Researcher: The target is a BIG2 domain-containing protein from Bacillaceae, possibly just one domain of it: MLSEEYAMLEVGESKIIQAQLKSDWVENDAKFIWESKDQENLTITPMDDSSITIKAIKPGVTHIQVKEQLSGKTKEMKIRVVEK

The starting nanobody, numbered sequentially along its chain, is: QVQLQESGGGLVQPGGSLRLSCAASGSISSILAMGWYRQTPGNQRELVATISSEGLTLYADSLKGRFTISRENAENTVYLQMNSLKPEDTAIYYCKYIIEERGGDTKKYWGQGTQVTVSS

Predicted starting complex, target first:
């Protein structure tokens, strides 16, 4: 589902996060649901059906979660944000 | 409320180049991402490239190095430069915009598609 389980970003840095499709179904707009656990500290913006851009706002440790809509499976990714 | 206008498709010989463009107009608060997808008969629409509002780019692994996505900040326009075209690149190419509307809603818009045919 996620290619990475951990990322380190500096405040103000953005990074692309991708999920992989695990089923034979045709790709659609709602195949993955993304959540930032601390939206004030780390924001997410859509890129395409299976990827987002994250932007680091405040120092600390937080997580994003992705849910594969069809299976209900979830994965978390730990994000460490450091000052520049 | 958003209209997409694609251009640049057509017939080209193998090894040739084409540049696709897609301009957005209408009630646009902010563009979050722009991208290109392609589809062949009997297959799913697949990602070619996408670019974020901050300029981060993502390419399909198989196409990296031959295709370049870019945007014109002042014109709400996304481009796809396609070089070293091969017959397997023959497809309908669609642009896609992800736009944050007034009121905070996120909406996805698709172009009508433009045919690219690579044939001797």
């Amino acid at each position: 589902m996620l290619s990475e389980e951990y990322a380190m970003l500096e405040v103000g840095e953005s990074k692309i996060i991708q999920a992989q499709l695990k089923s034979d179904w045709v790709e659609n707009d709602a195949k993955f649901i993304w959540e930032s656990k601390d939206q004030e500290n780390l924001t997410i913006t859509p890129m395409d059906d299976s990827s987002i851009t994250i932007k680091a706002i405040k120092p600390g440790v937080t997580h994003i979660q992705v849910k594969e809509q069809l299976s209900g499976k979830t994965k978390e990714m730990k994000i460490r944000v450091v000052e520049k | 409320q958003v209209q997409l206008q694609e251009s640049g498709g057509g017939l080209v010989q193998p090894g040739g180049s084409l540049r696709l463009s897609c301009a957005a107009s209408g009630s646009i608060s902010s563009i979050l991402a722009m991208g290109w997808y392609r589809q062949t008969p009997g297959n799913q629409r697949e990602l070619v490239a996408t670019i974020s509002s901050e300029g981060l780019t993502l390419y399909a692994d198989s196409l990296k190095g031959r295709f370049t996505i870019s945007r014109e900040n002042a014109e709400n326009t996304v481009y796809l430069q396609m070089n070293s075209l091969k017959p397997e690149d023959t497809a309908i190419y669609y642009c896609k915009y992800i736009i944050e509307e007034r009121g905070g809603d996120t909406k996805k818009y698709w172009g009508q598609g433009t045919q690219v045919t690579v044939s001797s």

Modeller: All structures and binding effects here are computed estimates that await confirmation by experiment.

Researcher: The first mutant pairs S52T with I98N. The nanobody's Ser52, in CDR2, packs on target Met47, and Ile98, in CDR3, on target Pro46. What happens?

Modeller: It is predicted to bind far more weakly, with no reliable pose. Polar asparagine may suit the proline ring poorly, but either edit could be responsible.

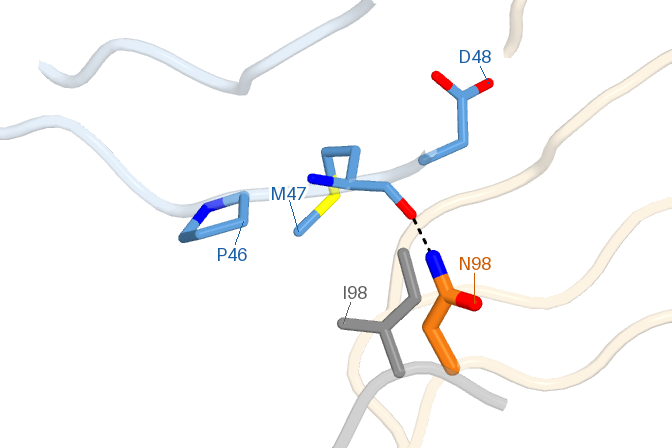
I98N beside target Pro46, Met47 and Asp48, with the old side chain gray, the new one orange and target residues blue. Dashes in these pictures mark polar contacts in a single prediction; the description keeps to bonds found in a majority of the models.

Researcher: What about K96I with K108N? Both CDR3 lysines form salt bridges with target Asp49, and Lys108 also lies against target Asp29.

Modeller: That is a large predicted loss, and the placement becomes uncertain. Removing both positive charges probably leaves Asp49 without a partner.

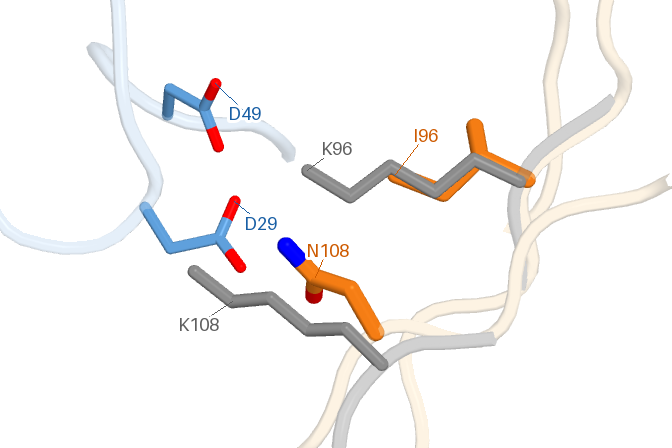
K96I and K108N near target Asp29 and Asp49.

Researcher: And I51F with T57W? In CDR2, Ile51 only grazes target Met47, and Thr57 target Ile16.

Modeller: The modelled interface deteriorates sharply, leaving no dependable pose. Such faint contacts explain little, though two bulky rings might distort the loop.

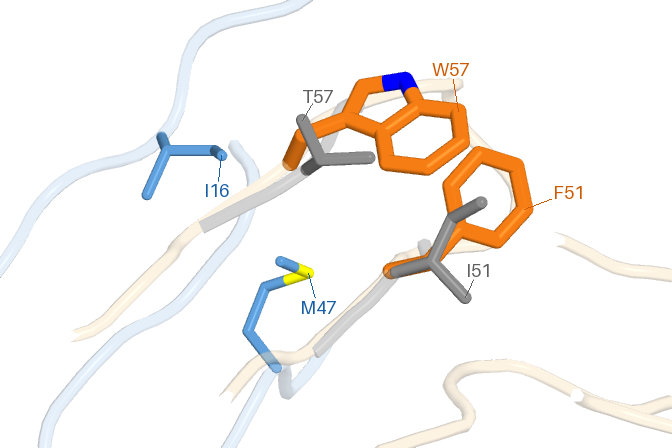
I51F and T57W near target Ile16 and Met47.

Researcher: E54Y changes a CDR2 glutamate that hydrogen-bonds to target Ser14 and forms a salt bridge with target Lys55.

Modeller: The mutant is a much poorer predicted binder, without a settled position. Tyrosine can hydrogen-bond, but it lacks the negative charge that Lys55 seems to favor.

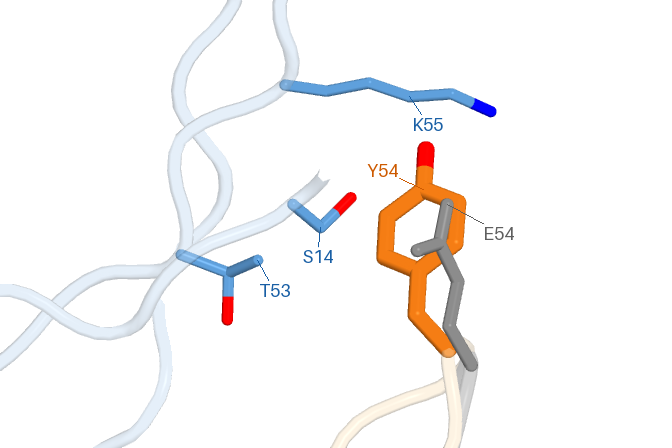
E54Y beside target Ser14, Thr53 and Lys55.

Researcher: How does S52N fare, at the serine resting on target Met47?

Modeller: It is predicted to bind more tightly and becomes the parent. Asn52 keeps the Met47 contact and adds a hydrogen bond to target Thr53, probably because its amide reaches farther than serine's hydroxyl. Elsewhere, nanobody Arg45 meets target Glu27, while Leu32 and Leu56 lose contact with target Thr45 and Lys15, respectively.

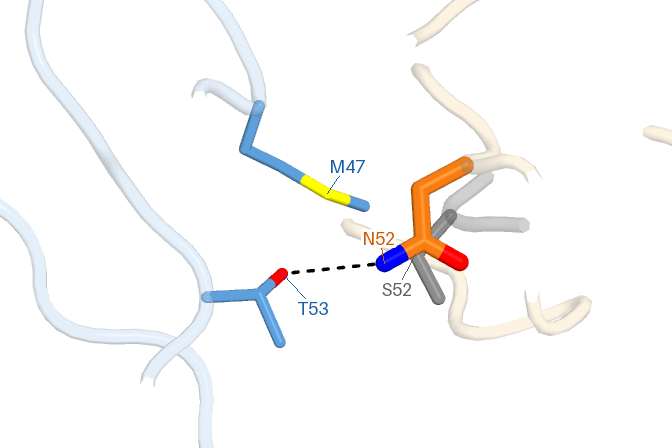
S52N beside target Met47 and Thr53.

Researcher: Take E54F with T57I. Glu54 holds target Ser14 and Lys55, while Thr57 brushes target Ile16 and Met47.

Modeller: This is predicted to bind much worse. Phe54 packs against target Thr45, Thr53 and Lys55, and Ile57 stays marginal. The added packing apparently cannot replace the hydrogen bond and salt bridge, consistent with E54Y.

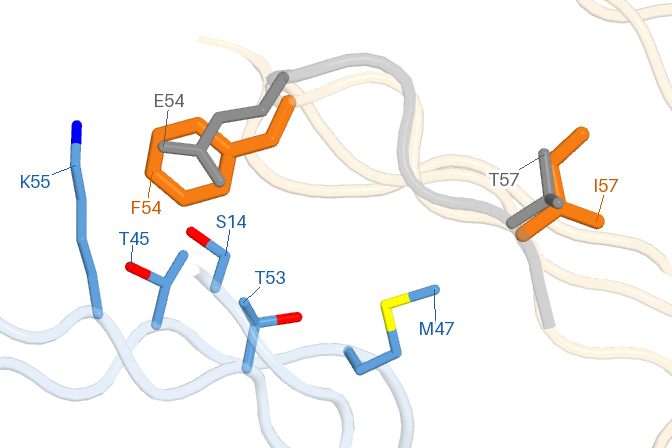
E54F and T57I near target Ser14, Thr45, Met47, Thr53 and Lys55.

Researcher: Suppose T57D accompanies I98N. Thr57 is at the fringe of the interface, and Ile98 now rests on target Pro46 and Asp48.

Modeller: The predicted loss is large, with no trustworthy pose. Both mutants containing I98N fare badly, suggesting a need for nonpolar packing there, although neither isolates it.

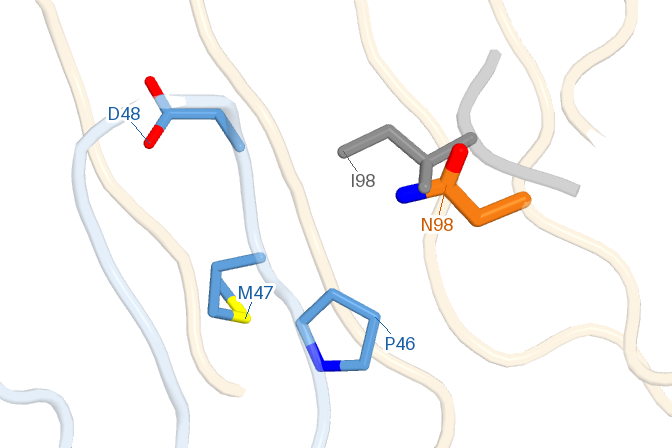
I98N beside target Pro46, Met47 and Asp48.

Researcher: What of A33S and T50N? Ala33, in CDR1, packs on target Met47, which CDR2's Thr50 only skims in this parent.

Modeller: The pair is predicted to bind more weakly. Ser33 keeps its packing and hydrogen-bonds to the Met47 backbone, Asn50 contacts target Met47 and Asp48, and nanobody Arg45 leaves target Glu27. Burying polar groups beside methionine may cost more than the new bond returns.

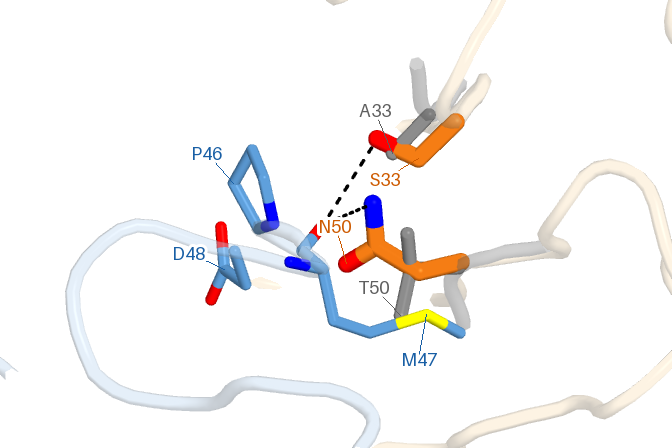
A33S and T50N beside target Pro46, Met47 and Asp48.

Researcher: L58N replaces the CDR2 leucine lying against target Ile16 and Gln18.

Modeller: Predicted binding is far worse, and the nanobody has no clear placement. Leucine likely covers an exposed nonpolar patch on that strand, which an amide of similar size does poorly.

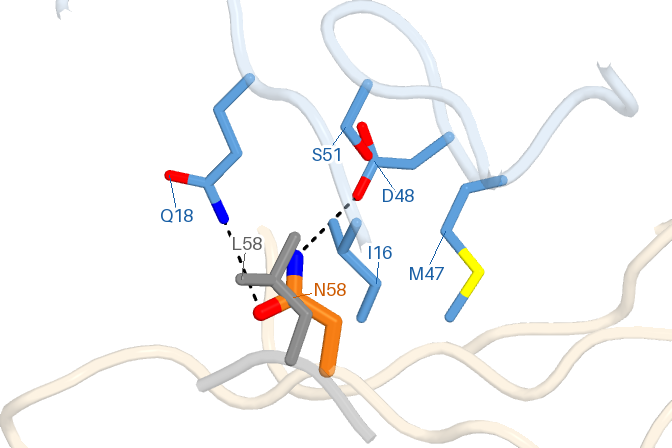
L58N near target Ile16, Gln18, Met47, Asp48 and Ser51.

Researcher: Consider T50F with K96R. Thr50 lightly touches target Met47, and Lys96 pairs with target Asp49.

Modeller: The modelled interface deteriorates severely, and the pose is uncertain. Arginine preserves the charge, so crowding by phenylalanine is the likelier cause.

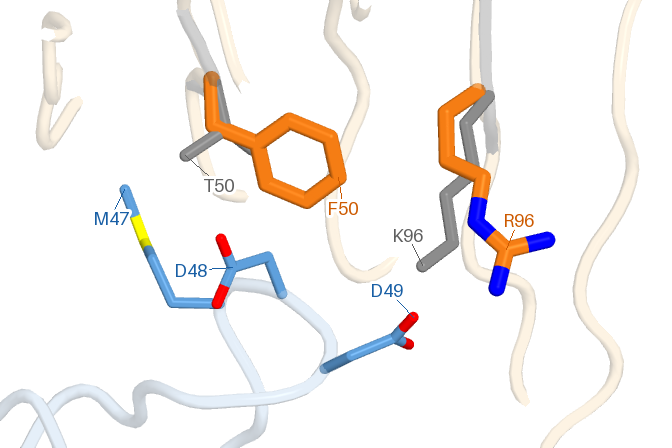
T50F and K96R near target Met47, Asp48 and Asp49.

Researcher: And K96R with A33G, where the old residues meet target Asp49 and Met47, respectively?

Modeller: It is a far poorer predicted binder, again lacking a reliable pose. Glycine removes the methyl group against Met47 and may loosen CDR1, but the two effects cannot be separated.

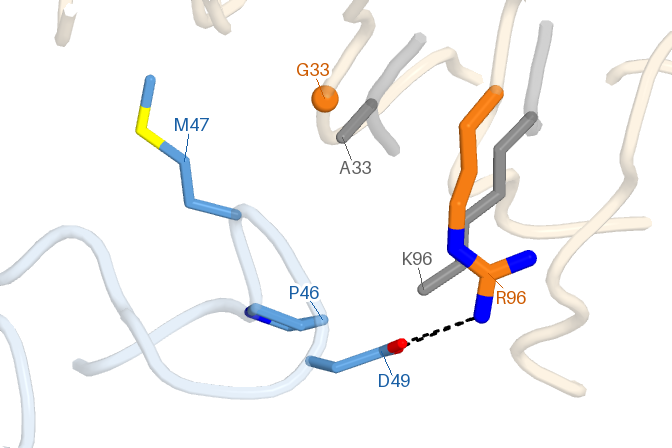
K96R and A33G near target Pro46, Met47 and Asp49.

Researcher: T50Y and I98V alter the threonine skimming target Met47 and the isoleucine on target Pro46 and Asp48.

Modeller: Together they bring a heavy predicted loss and no convincing placement. Tyrosine may be too large for its space, while valine may fall short of the proline.

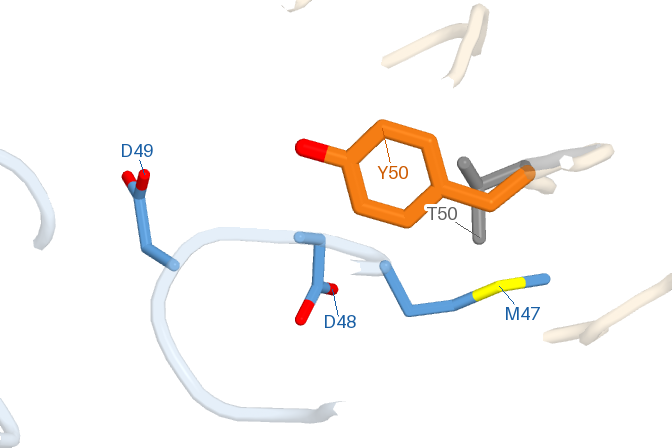
T50Y beside target Met47, Asp48 and Asp49.

Researcher: How about L56D with L58W? Leu56 covers target Ser14 and Ile16, and Leu58 covers Ile16 and Gln18.

Modeller: The mutant is predicted to bind much more weakly, with no firm pose. Ile16 loses both its leucine partners, and I suspect a charge and a large ring fit that flat strand poorly.

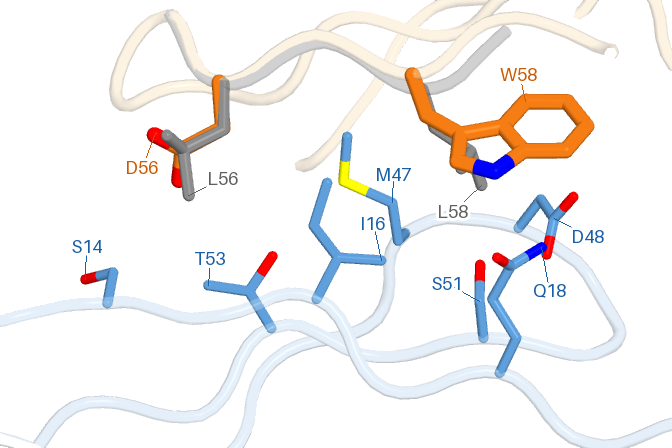
L56D and L58W near target Ser14, Ile16, Gln18, Met47, Asp48, Ser51 and Thr53.

Researcher: What do L32N and T57A do? CDR1's Leu32 sits on target Pro46, and Thr57 grazes target Ile16 and Met47.

Modeller: The modelled interface improves, so both edits pass into the parent. Asn32 still packs on Pro46, Ala57 brushes only Ile16, and nanobody Arg45 loses target Glu27. These contacts don't account for the gain or show which edit supplies it.

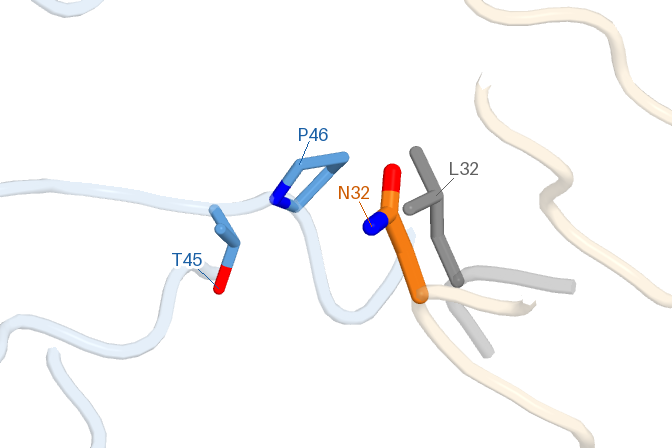
L32N beside target Thr45 and Pro46.

Researcher: Now T50A. In this parent, Thr50 packs on target Met47 and hydrogen-bonds to its backbone.

Modeller: Alanine is predicted to bind far worse, leaving the pose unresolved. It lacks both the hydroxyl and the branching methyl, so threonine probably contributes bonding and a close fit together.

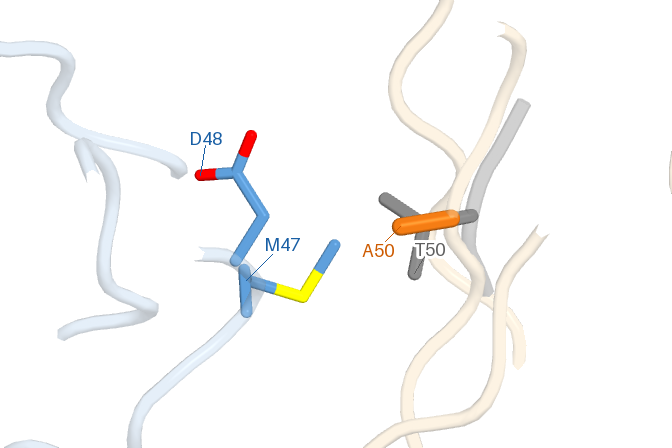
T50A beside target Met47 and Asp48.

Researcher: And N52I, where the asparagine touches target Met47 and bonds to target Thr53?

Modeller: A large predicted loss follows, with no dependable placement. Isoleucine cannot make that hydrogen bond. It also branches next to the backbone, like the threonine tried earlier, which may be awkward in this loop.

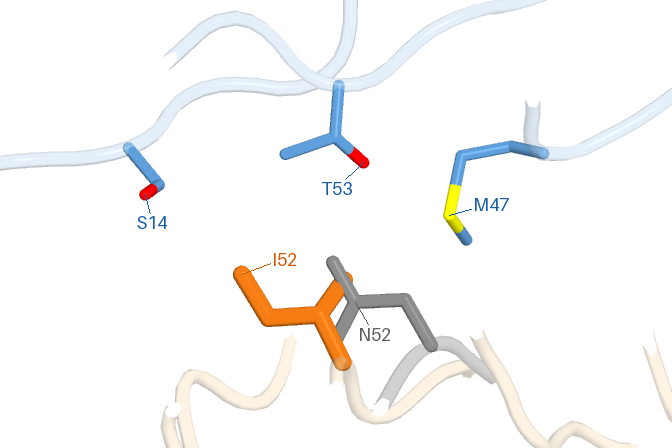
N52I near target Ser14, Met47 and Thr53.

Researcher: What about I51F alone, given how little Ile51 touches target Met47?

Modeller: It is a much poorer predicted binder. Phe51 remains marginal, and nanobody Gln44 gains contact with target Val26, but Glu54 loses its bond to target Ser14. Position 51 usually faces a nanobody's core, so extra bulk may shift CDR2 from within.

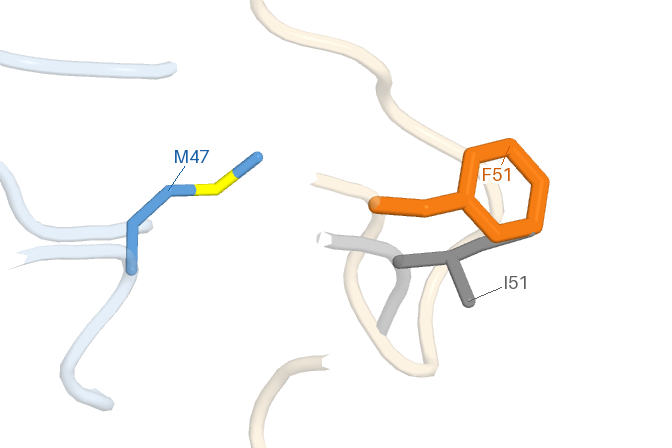
I51F beside target Met47.

Researcher: Take T50M with A57W. Thr50 both bonds to and packs on target Met47, while Ala57 hardly reaches target Ile16.

Modeller: The modelled interface deteriorates greatly. Met50 keeps the packing without the hydrogen bond, Trp57 merely brushes Ile16 and Met47, and nanobody Leu56 regains target Lys15. The missing bond is a plausible cause, as with T50A, though tryptophan may contribute.

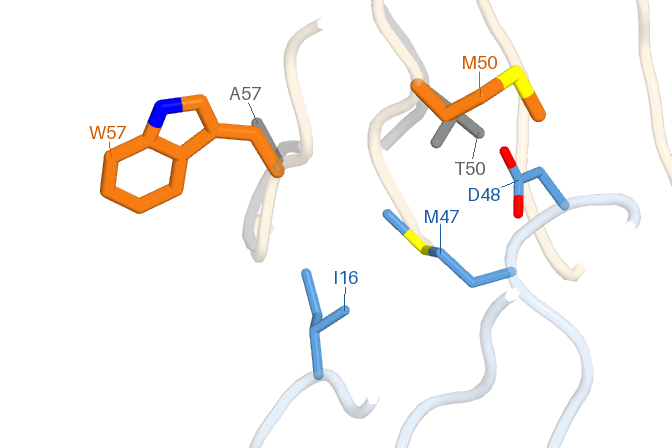
T50M and A57W near target Ile16, Met47 and Asp48.

Researcher: What happens with K96R and T106N? Lys96 bridges to target Asp49, and Thr106, also in CDR3, has no steady target contact.

Modeller: This mutant is predicted to bind better, and both edits are kept. Arg96 forms salt bridges with target Asp48 and Asp49, and Asn106 packs on target Pro46. The nanobody's framework residues Tyr37 and Leu47 also close onto Asp48, with Tyr37 adding a hydrogen bond. Arginine's broad charged group plausibly spans both aspartates, though neither edit is isolated. Its earlier losses may therefore reflect the accompanying edits or the different parent.

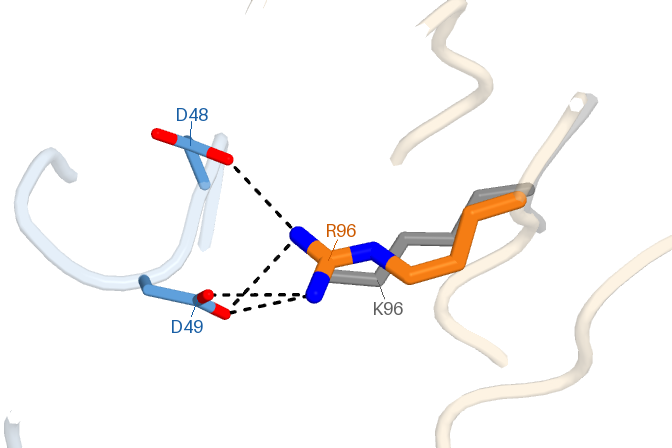
K96R beside target Asp48 and Asp49.

Researcher: Which design comes out best overall?

Modeller: That one, carrying L32N, S52N, T57A, K96R and T106N. It is predicted to bind far better than the starting nanobody, with a confidently modelled interface: QVQLQESGGGLVQPGGSLRLSCAASGSISSINAMGWYRQTPGNQRELVATINSEGLALYADSLKGRFTISRENAENTVYLQMNSLKPEDTAIYYCRYIIEERGGDNKKYWGQGTQVTVSS

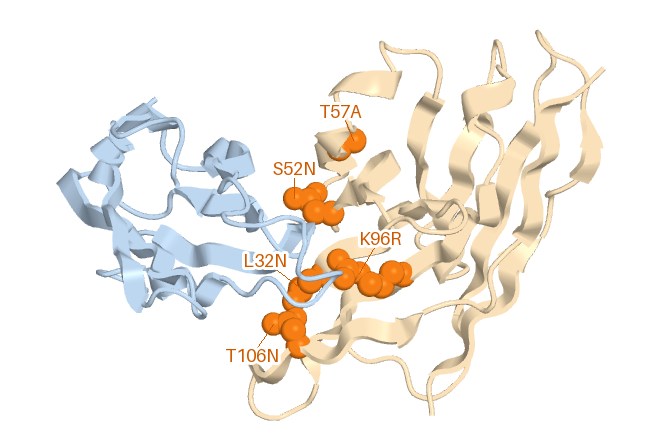
The final complex, with the target pale blue, the nanobody pale orange and side chains that differ from the start shown as orange spheres.

Researcher: So what does this target want from a binder?

Modeller: The predictions favor a close fit around target Pro46 to Asp49. Nanobody Asn32, Ile98 and Asn106 meet Pro46, while small Ala33 and Thr50 fit against Met47, the threonine bonding to its backbone. Asn52 touches Met47 too, and its amide reaches target Thr53. The target's two aspartates suit positive side chains at nanobody positions 96 and 108, supported by Tyr37. Along the neighboring strands, the predictions favor negative Glu54 for target Lys55 and Ser14, and nonpolar Leu56 and Leu58 over target Ile16.

They disfavor losing those charges, replacing Thr50, making position 58 polar or putting isoleucine at 52. Aromatic rings at 51 and 54 also fare badly, and paired edits suggest the same caution at 50, 57 and 58, even where the original residue hardly contacts the target.